GreA is a bacterial transcription elongation factor. The site studied here was a patch of its strands and loops, edged by a short helical stretch, and the binder was a 79-residue helical miniprotein. Every structure and binding outcome below was computed, and nothing was measured.

Target sequence: MAEEIILTREGYEKLKQELEHLKTIGRAQSAERIRRARAQGDLSENFEYHEAKRAQAMLEGRIRELQRILEVAQVVDHLPNEDGVVTVGSVVTVEDLEHREKWAFRIVDTASAAVFGADEEYEHVSAASPLGQALVGKKVGDIVQVETPGGIVDYEILSVHT

Starting binder: MSPYEVMFDRLGLSPDERKRFMDRMYAVNGPPPEDLDVLRDNVRNSLIQVLARLGNPRALARVDEEAAAFVAREAEARQ

Computed backbone of the complex, before any changes:
Amino acid sequence: MAEEIILTREGYEKLKQELEHLKTIGRAQSAERIRRARAQGDLSENFEYHEAKRAQAMLEGRIRELQRILEVAQVVDHLPNEDGVVTVGSVVTVEDLEHREKWAFRIVDTASAAVFGADEEYEHVSAASPLGQALVGKKVGDIVQVETPGGIVDYEILSVHT
Amino acid sequence: MSPYEVMFDRLGLSPDERKRFMDRMYAVNGPPPEDLDVLRDNVRNSLIQVLARLGNPRALARVDEEAAAFVAREAEARQ
């Protein structure tokens, strides 16, 4: 079964706005960077031109990614999930049980990271990260363990919301 | 001296700041990636979050410089 991409209406519109920005302003800035790199001469042009072309490839890759997401996404008013269970898109507050320090963050994947953006209130933690993998599927009151080179770090889930 | 210890020394981080950075860095990002641009972003972001929370504005002001310097040292070490 193909993976489903499910977005809220707000999420869909935000990705659409980002796509339009990349297709217009982003492409224009990329083309200008390439033009400037070519104008600087042979040795500088080779290094800076290569970097500008790499950045262009990343930009075009992001555009294709957003186009695919928006093409296949199913728009819903509410994410299909049980309340109180940590999922992609959840805001989770944990306590580091060694230092008794609370830490709040949103669990994201590629699609949801694009929806919420880097400048939202909450720091993003990838669902694929050691911490994200440990948290997905858990509930308030659960204690999860994350292995680090310095040992095991215990986190208690204090709250979960969207 | 490891590249992390050089960075910690240059930023003047306390042992507590160092431990919290390392714990957060691995919990959020996992093992160090081969892509040095990704590594720089991971280091930069982890420093920002730890130092802003702990209230270290002097170190916070130097994060971009030190993350770039860290990656430059790591790139040289990997050759």

The binder engaged mainly through helix 2 (K19, R20, D23, R24, Y26, A27 and V28), with Q49 and R53 contributing from helix 3. Residues numbered 96 and above belong to the target, and all edits were to the binder. Each design was made from the reference, the best binder up to that point, and its edits were carried forward only if it improved on that reference.

## Design 1: A27→E/V28→R

The predicted consequence of A27→E/V28→R was greatly weakened binding. In helix 2, A27 had made a backbone-to-backbone hydrogen bond with target L131, while V28 lay against W103. The variant had no reliable pose. Long, charged side chains may have been hard to accommodate so close to a largely nonpolar surface.

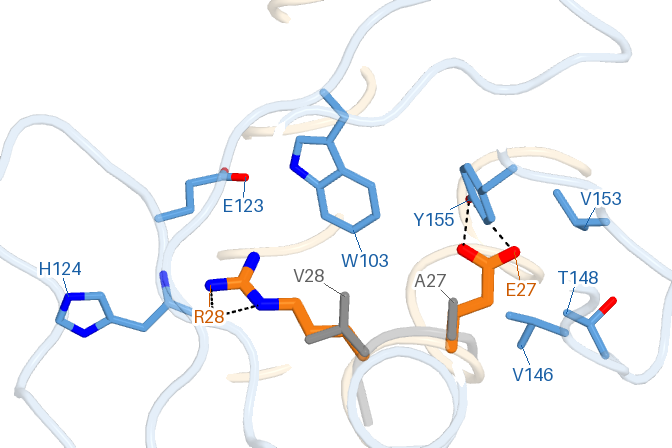
A27→E/V28→R near target W103, E123 and V146, with old side chains in gray, new ones in orange and target residues in blue. These views use one predicted model apiece and draw its polar contacts as dashes; the description keeps to bonds found in a majority of the models.

## Design 2: R24→W/Q49→Y

With R24→W/Q49→Y present, the binder's hold was predicted to loosen. R24 had rested on target W103 and formed a salt bridge with E123. Tryptophan gave up that bridge but spread across W103, F105, V125 and L131. Y49 kept the E123 contact, reached W103 and hydrogen-bonded to the A104 backbone. Meanwhile, binder V28 moved from W103 to V125, and R53 left E101. The added aromatic packing may not have repaid the lost polar pairing.

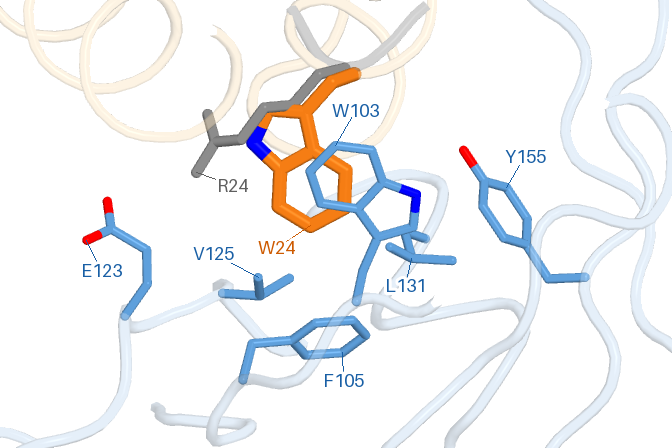
R24→W with target W103, F105, E123, V125 and L131.

## Design 3: D23→V/V28→L

When D23→V/V28→L was applied, modelled binding weakened. D23 had lain against target V153, with its negative charge close to that of E98. Valine removed this repulsion, and leucine enlarged the side chain facing W103, but no dependable pose emerged. The cost could not be assigned to either edit.

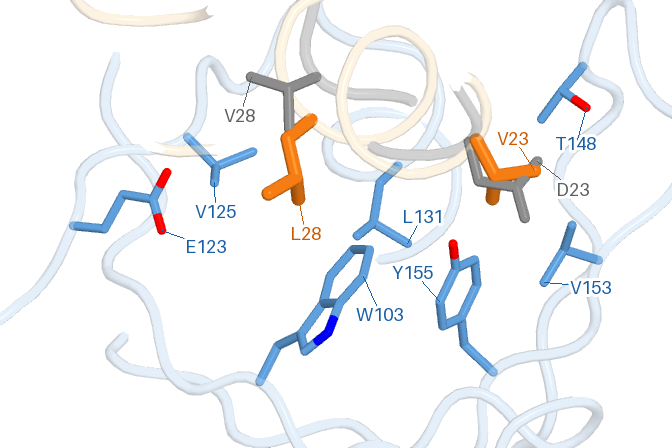
V28→L/D23→V near target W103, V125, T148 and V153.

## Design 4: R20→T/A27→D

Predicted affinity for the R20→T/A27→D variant fell sharply. R20, in helix 2, had rested on target H99 and formed a salt bridge with E101, which short, neutral threonine could not reproduce. Aspartate put a charge where the binder's backbone met L131. Either change could explain why the binder found no convincing placement.

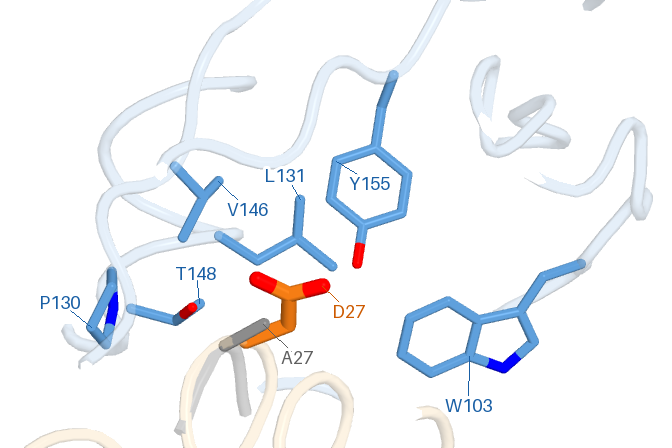
A27→D, laid onto the earlier design's pose, near target P130, L131 and V146.

## Design 5: D23→F/A27→Q

The computed interface for D23→F/A27→Q was much worse than that of the reference, and the pose was uncertain. Phenylalanine added bulk beside target V153, and glutamine lengthened the side chain near L131. Because glutamine is neutral, the result suggested that size could matter at position 27 as well as charge, although F23 might have been responsible.

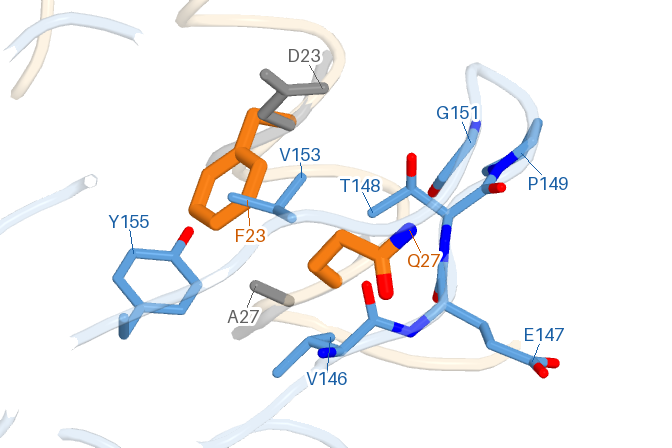
A27→Q/D23→F, laid onto the earlier design's pose, near target V146, T148, P149 and V153.

## Design 6: L13→M/Q49→M

The expected consequence of L13→M/Q49→M was essentially preserved binding. Position 13, in a loop, had no lasting target contact with either residue. M49 lay against target E123 as glutamine had, suggesting that this contact did not require an amide.

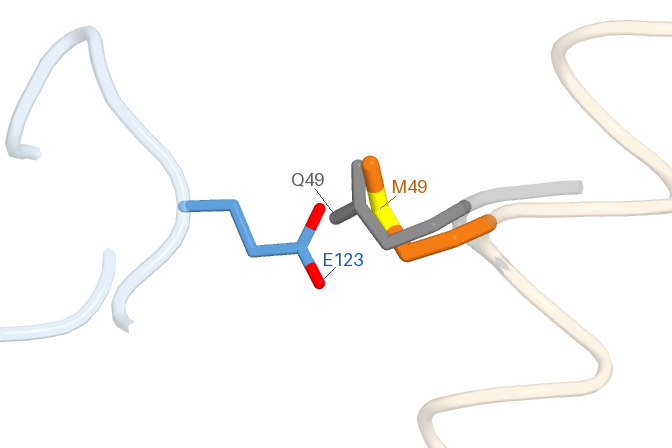
Q49→M beside target E123.

## Design 7: R20→T/R53→E

With R20→T/R53→E in place, the predicted hold loosened greatly, leaving no trustworthy pose. R53 had reached from helix 3 to target E101 and W103. The edits removed the positive charges facing E101, including its salt-bridge partner R20, and introduced a negative one that probably repelled it.

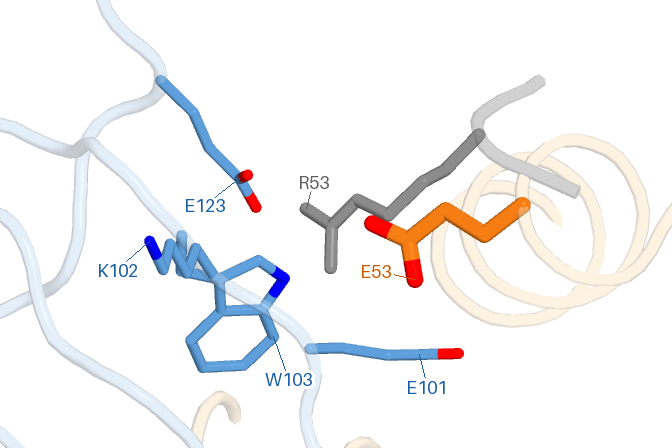
R53→E near target E101, K102, W103 and E123.

## Design 8: D23→N/L54→A

When D23→N/L54→A was applied, modelled binding stayed about the same. N23 remained against target V153, shed the charge near E98 and hydrogen-bonded to T148. In helix 3, L54 had only grazed E101, and alanine lost that touch. Neutralizing position 23 thus brought no evident gain in this combination.

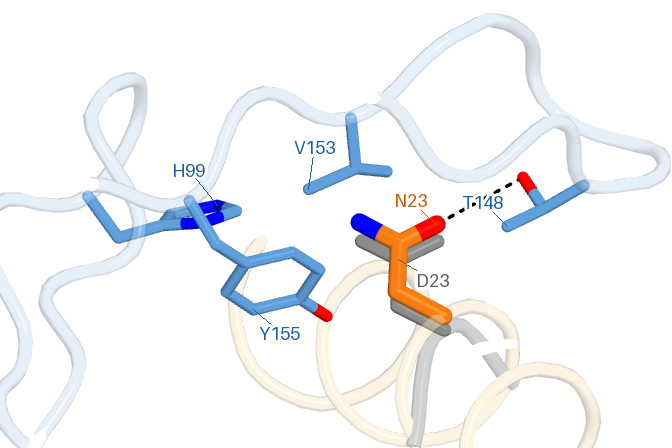
D23→N with target H99, T148 and V153.

## Design 9: R20→S/R53→E

Predicted affinity for the R20→S/R53→E variant dropped steeply, again without a settled pose. Like threonine in design 7, serine offered neither the reach nor the charge to pair with target E101, and E53 again brought acid toward acid.

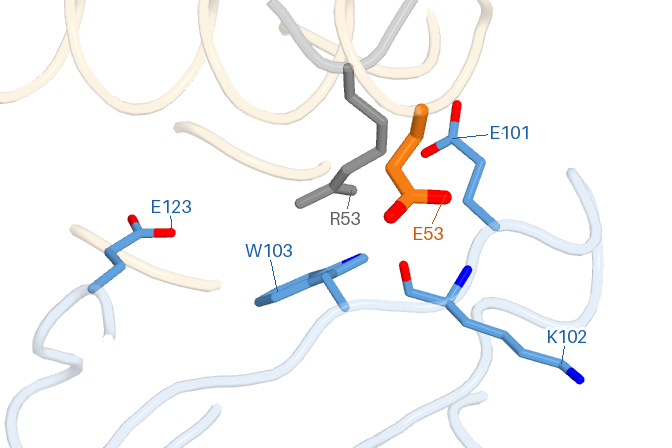
R53→E near target E101, K102, W103 and E123.

## Design 10: K19→R/D23→Q

The computed interface for K19→R/D23→Q was much better than that of the reference. R19 kept the salt bridge that lysine had made with target E98. Q23 removed the like charge near E98, stayed against V153, and reached G150, packing against it and hydrogen-bonding to its backbone. Glutamine is one methylene longer than asparagine, which plausibly let it reach this loop, though its contribution was not separated from that of R19. Both edits were carried forward in the new reference.

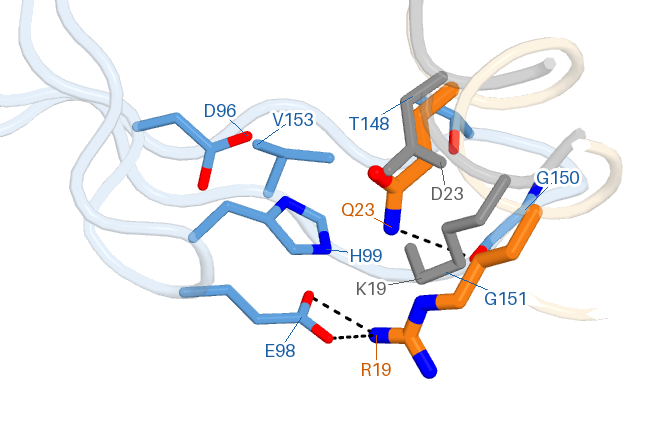
D23→Q/K19→R with target E98, T148, G150 and V153.

## Design 11: Q23→N/R53→N

The predicted consequence of Q23→N/R53→N was much weaker binding, with no clear pose. Both edits shortened side chains that had reached the target, Q23 to G150 and R53 to E101. N23 had been tolerated in design 8, but against the older reference, so here it may have surrendered part of the recent gain.

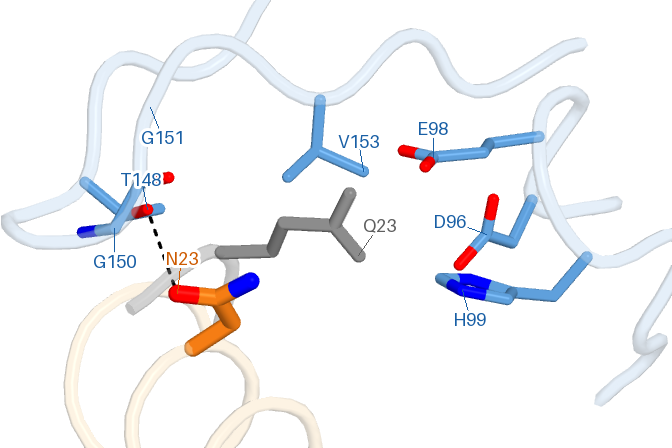
Q23→N near target E98, T148, G150 and V153.

## Design 12: R20→Y/R24→K

With R20→Y/R24→K present, the hold was expected to loosen. Y20 still lay on target H99 but lost arginine's hydrogen bond to it, and exchanged the E101 salt bridge for a hydrogen bond. K24 stayed on W103 yet no longer paired with E123, despite its charge. Weaker polar pairing with these glutamates was a plausible cause.

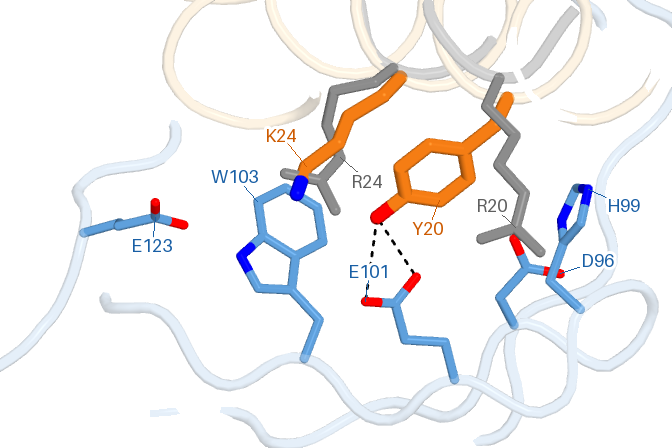
R20→Y/R24→K with target H99, E101, W103 and E123.

## Design 13: R20→K/M22→S

When R20→K/M22→S was applied, modelled binding weakened greatly. K20 only brushed target E101, and S22 lost the packing that methionine had made from helix 2 against P149. The binder shifted: R19 left E98 for H99 and E101, Q23 lost G150, and binder D16 came close to the like-charged E101. The arginine and methionine may together have held the helix in position.

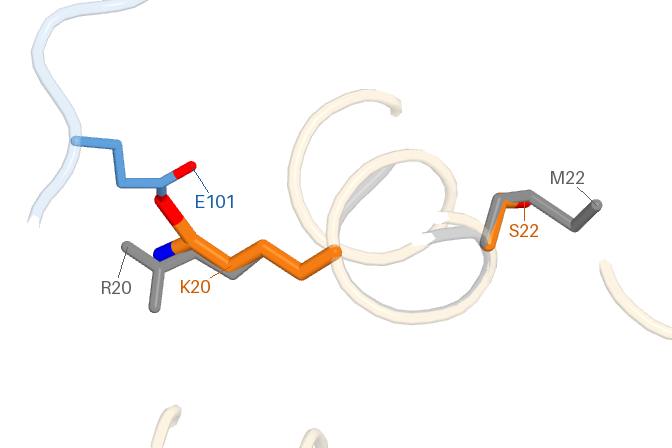
R20→K/M22→S near target E101, with the old binder laid onto the new pose.

## Design 14: R24→H/R53→M

Predicted affinity for the R24→H/R53→M variant went up. H24 stayed on target W103, added F105 and replaced the E123 salt bridge with a hydrogen bond. M53 lay against E101 and W103, whereas arginine in the reference had reached only E101. Binder Y26 lost a contact with E147. Histidine seemed to combine ring packing with the polar link that W24 and K24 had lacked, while methionine suited the tryptophan surface. The gain belonged to the pair, and this design became the reference.

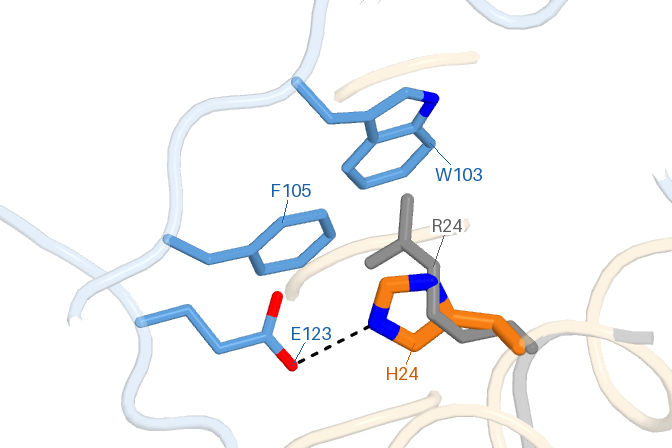
R24→H with target W103, F105 and E123.

## Design 15: P57→E/A68→D

The computed interface for P57→E/A68→D was roughly equal to that of the reference. Both positions lay in helix 4, with no stable target contact before or after. Elsewhere, Y26 regained target E147, Q49 reached W103 and H24 lost F105, without apparent net effect.

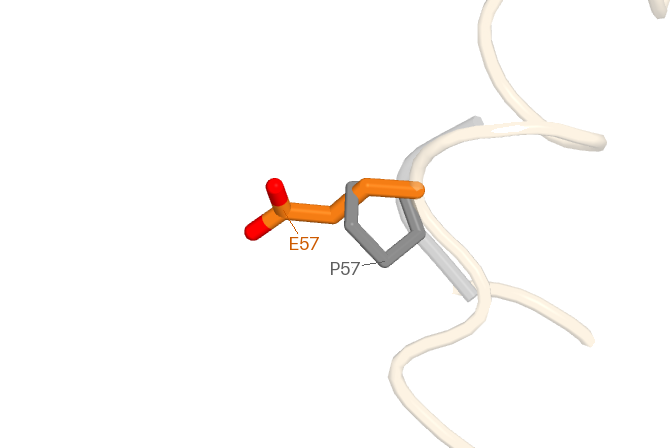
P57→E, with no target residue close enough to be drawn.

## Design 16: Q49→L/M53→H

The expected consequence of Q49→L/M53→H was a large loss of binding. L49 still lay against target E123, and H53 kept E101 and W103 while adding a hydrogen bond to E101. H24 lost F105, but that had been harmless in design 15. The contacts did not explain this result.

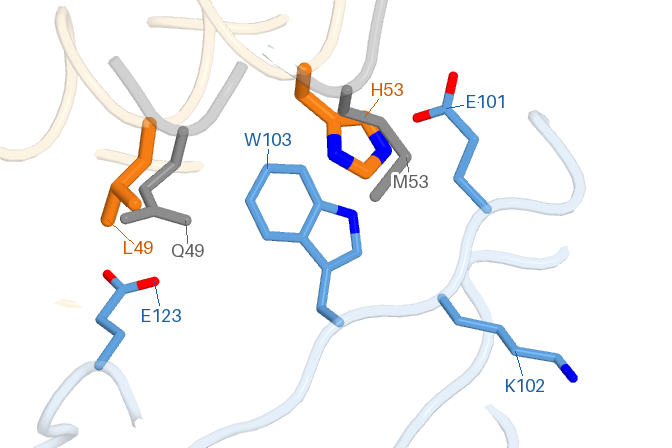
M53→H/Q49→L with target E101, W103 and E123.

## Design 17: M1→Q/L13→M

With M1→Q/L13→M in place, the predicted hold barely changed. Neither loop position engaged the target consistently, before or after editing, which agreed with the tolerance of M13 in design 6.

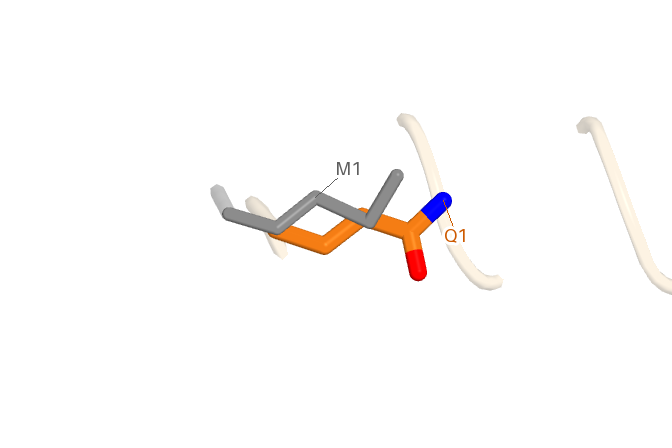
M1→Q, with no target residue close enough to be drawn.

## Design 18: V6→T/N29→Y

When V6→T/N29→Y was applied, modelled binding remained much the same. Position 6, in helix 1, made no persistent target contact. In helix 2, N29 had skimmed target S129 and P130, and tyrosine only skimmed E123 and P130. Q49 again gained W103 while H24 lost F105.

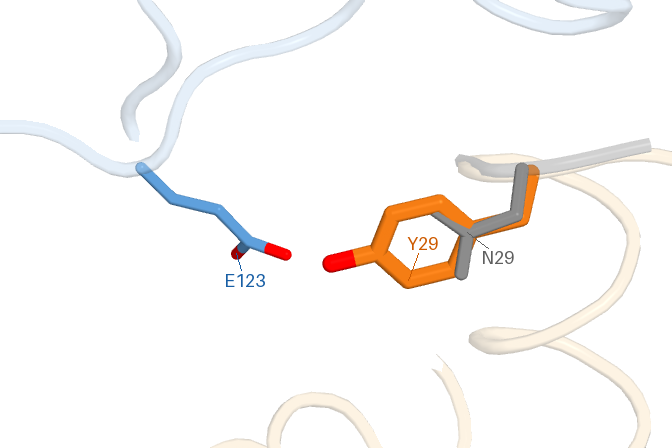
N29→Y near target E123.

## The final binder

The best overall was design 14, which carried K19→R/D23→Q/R24→H/R53→M. It had a confidently modelled interface and was predicted to bind much better than the starting binder.

Final binder: MSPYEVMFDRLGLSPDERRRFMQHMYAVNGPPPEDLDVLRDNVRNSLIQVLAMLGNPRALARVDEEAAAFVAREAEARQ

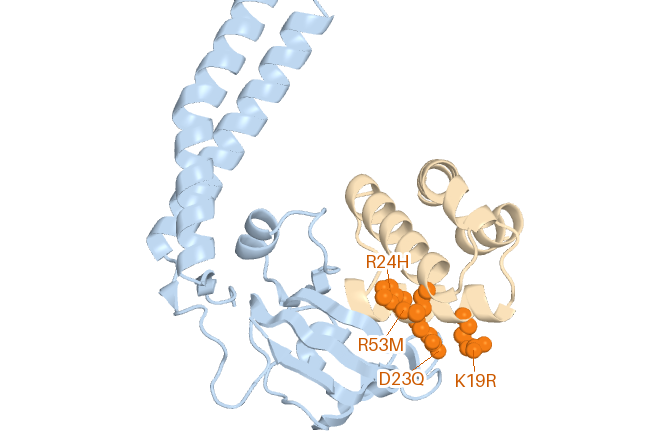
The whole final complex, with the target in pale blue, the binder in pale orange and side chains that differ from the start as orange spheres.

## What the target wants

The predictions favored a binder anchored through helix 2, with arginine at position 20 against target H99 and E101, and glutamine at 23 reaching the G150 backbone and V153. At 24 they favored histidine, a compact ring that packed on W103 and hydrogen-bonded to E123, with its F105 contact seemingly optional. R19 accompanied the largest gain, although its E98 salt bridge was not among the final model's main contacts.

The remaining helix 2 contacts came from Y26 against target T148 and P149, small A27 at the L131 backbone, and compact, nonpolar V28 against V125. In helix 3, the predictions favored methionine at 53 across E101 and W103, and accepted glutamine or methionine at 49 beside E123.

They disfavored replacing R20, even with lysine, enlarging A27 or V28, shortening M22, and putting glutamate, asparagine or histidine at 53. Designs with valine or phenylalanine at 23, tryptophan or lysine at 24, or tyrosine or leucine at 49 also fared worse. All of these edits came in pairs, so each warning about a single position remained an inference. Edits away from the interface made little predicted difference.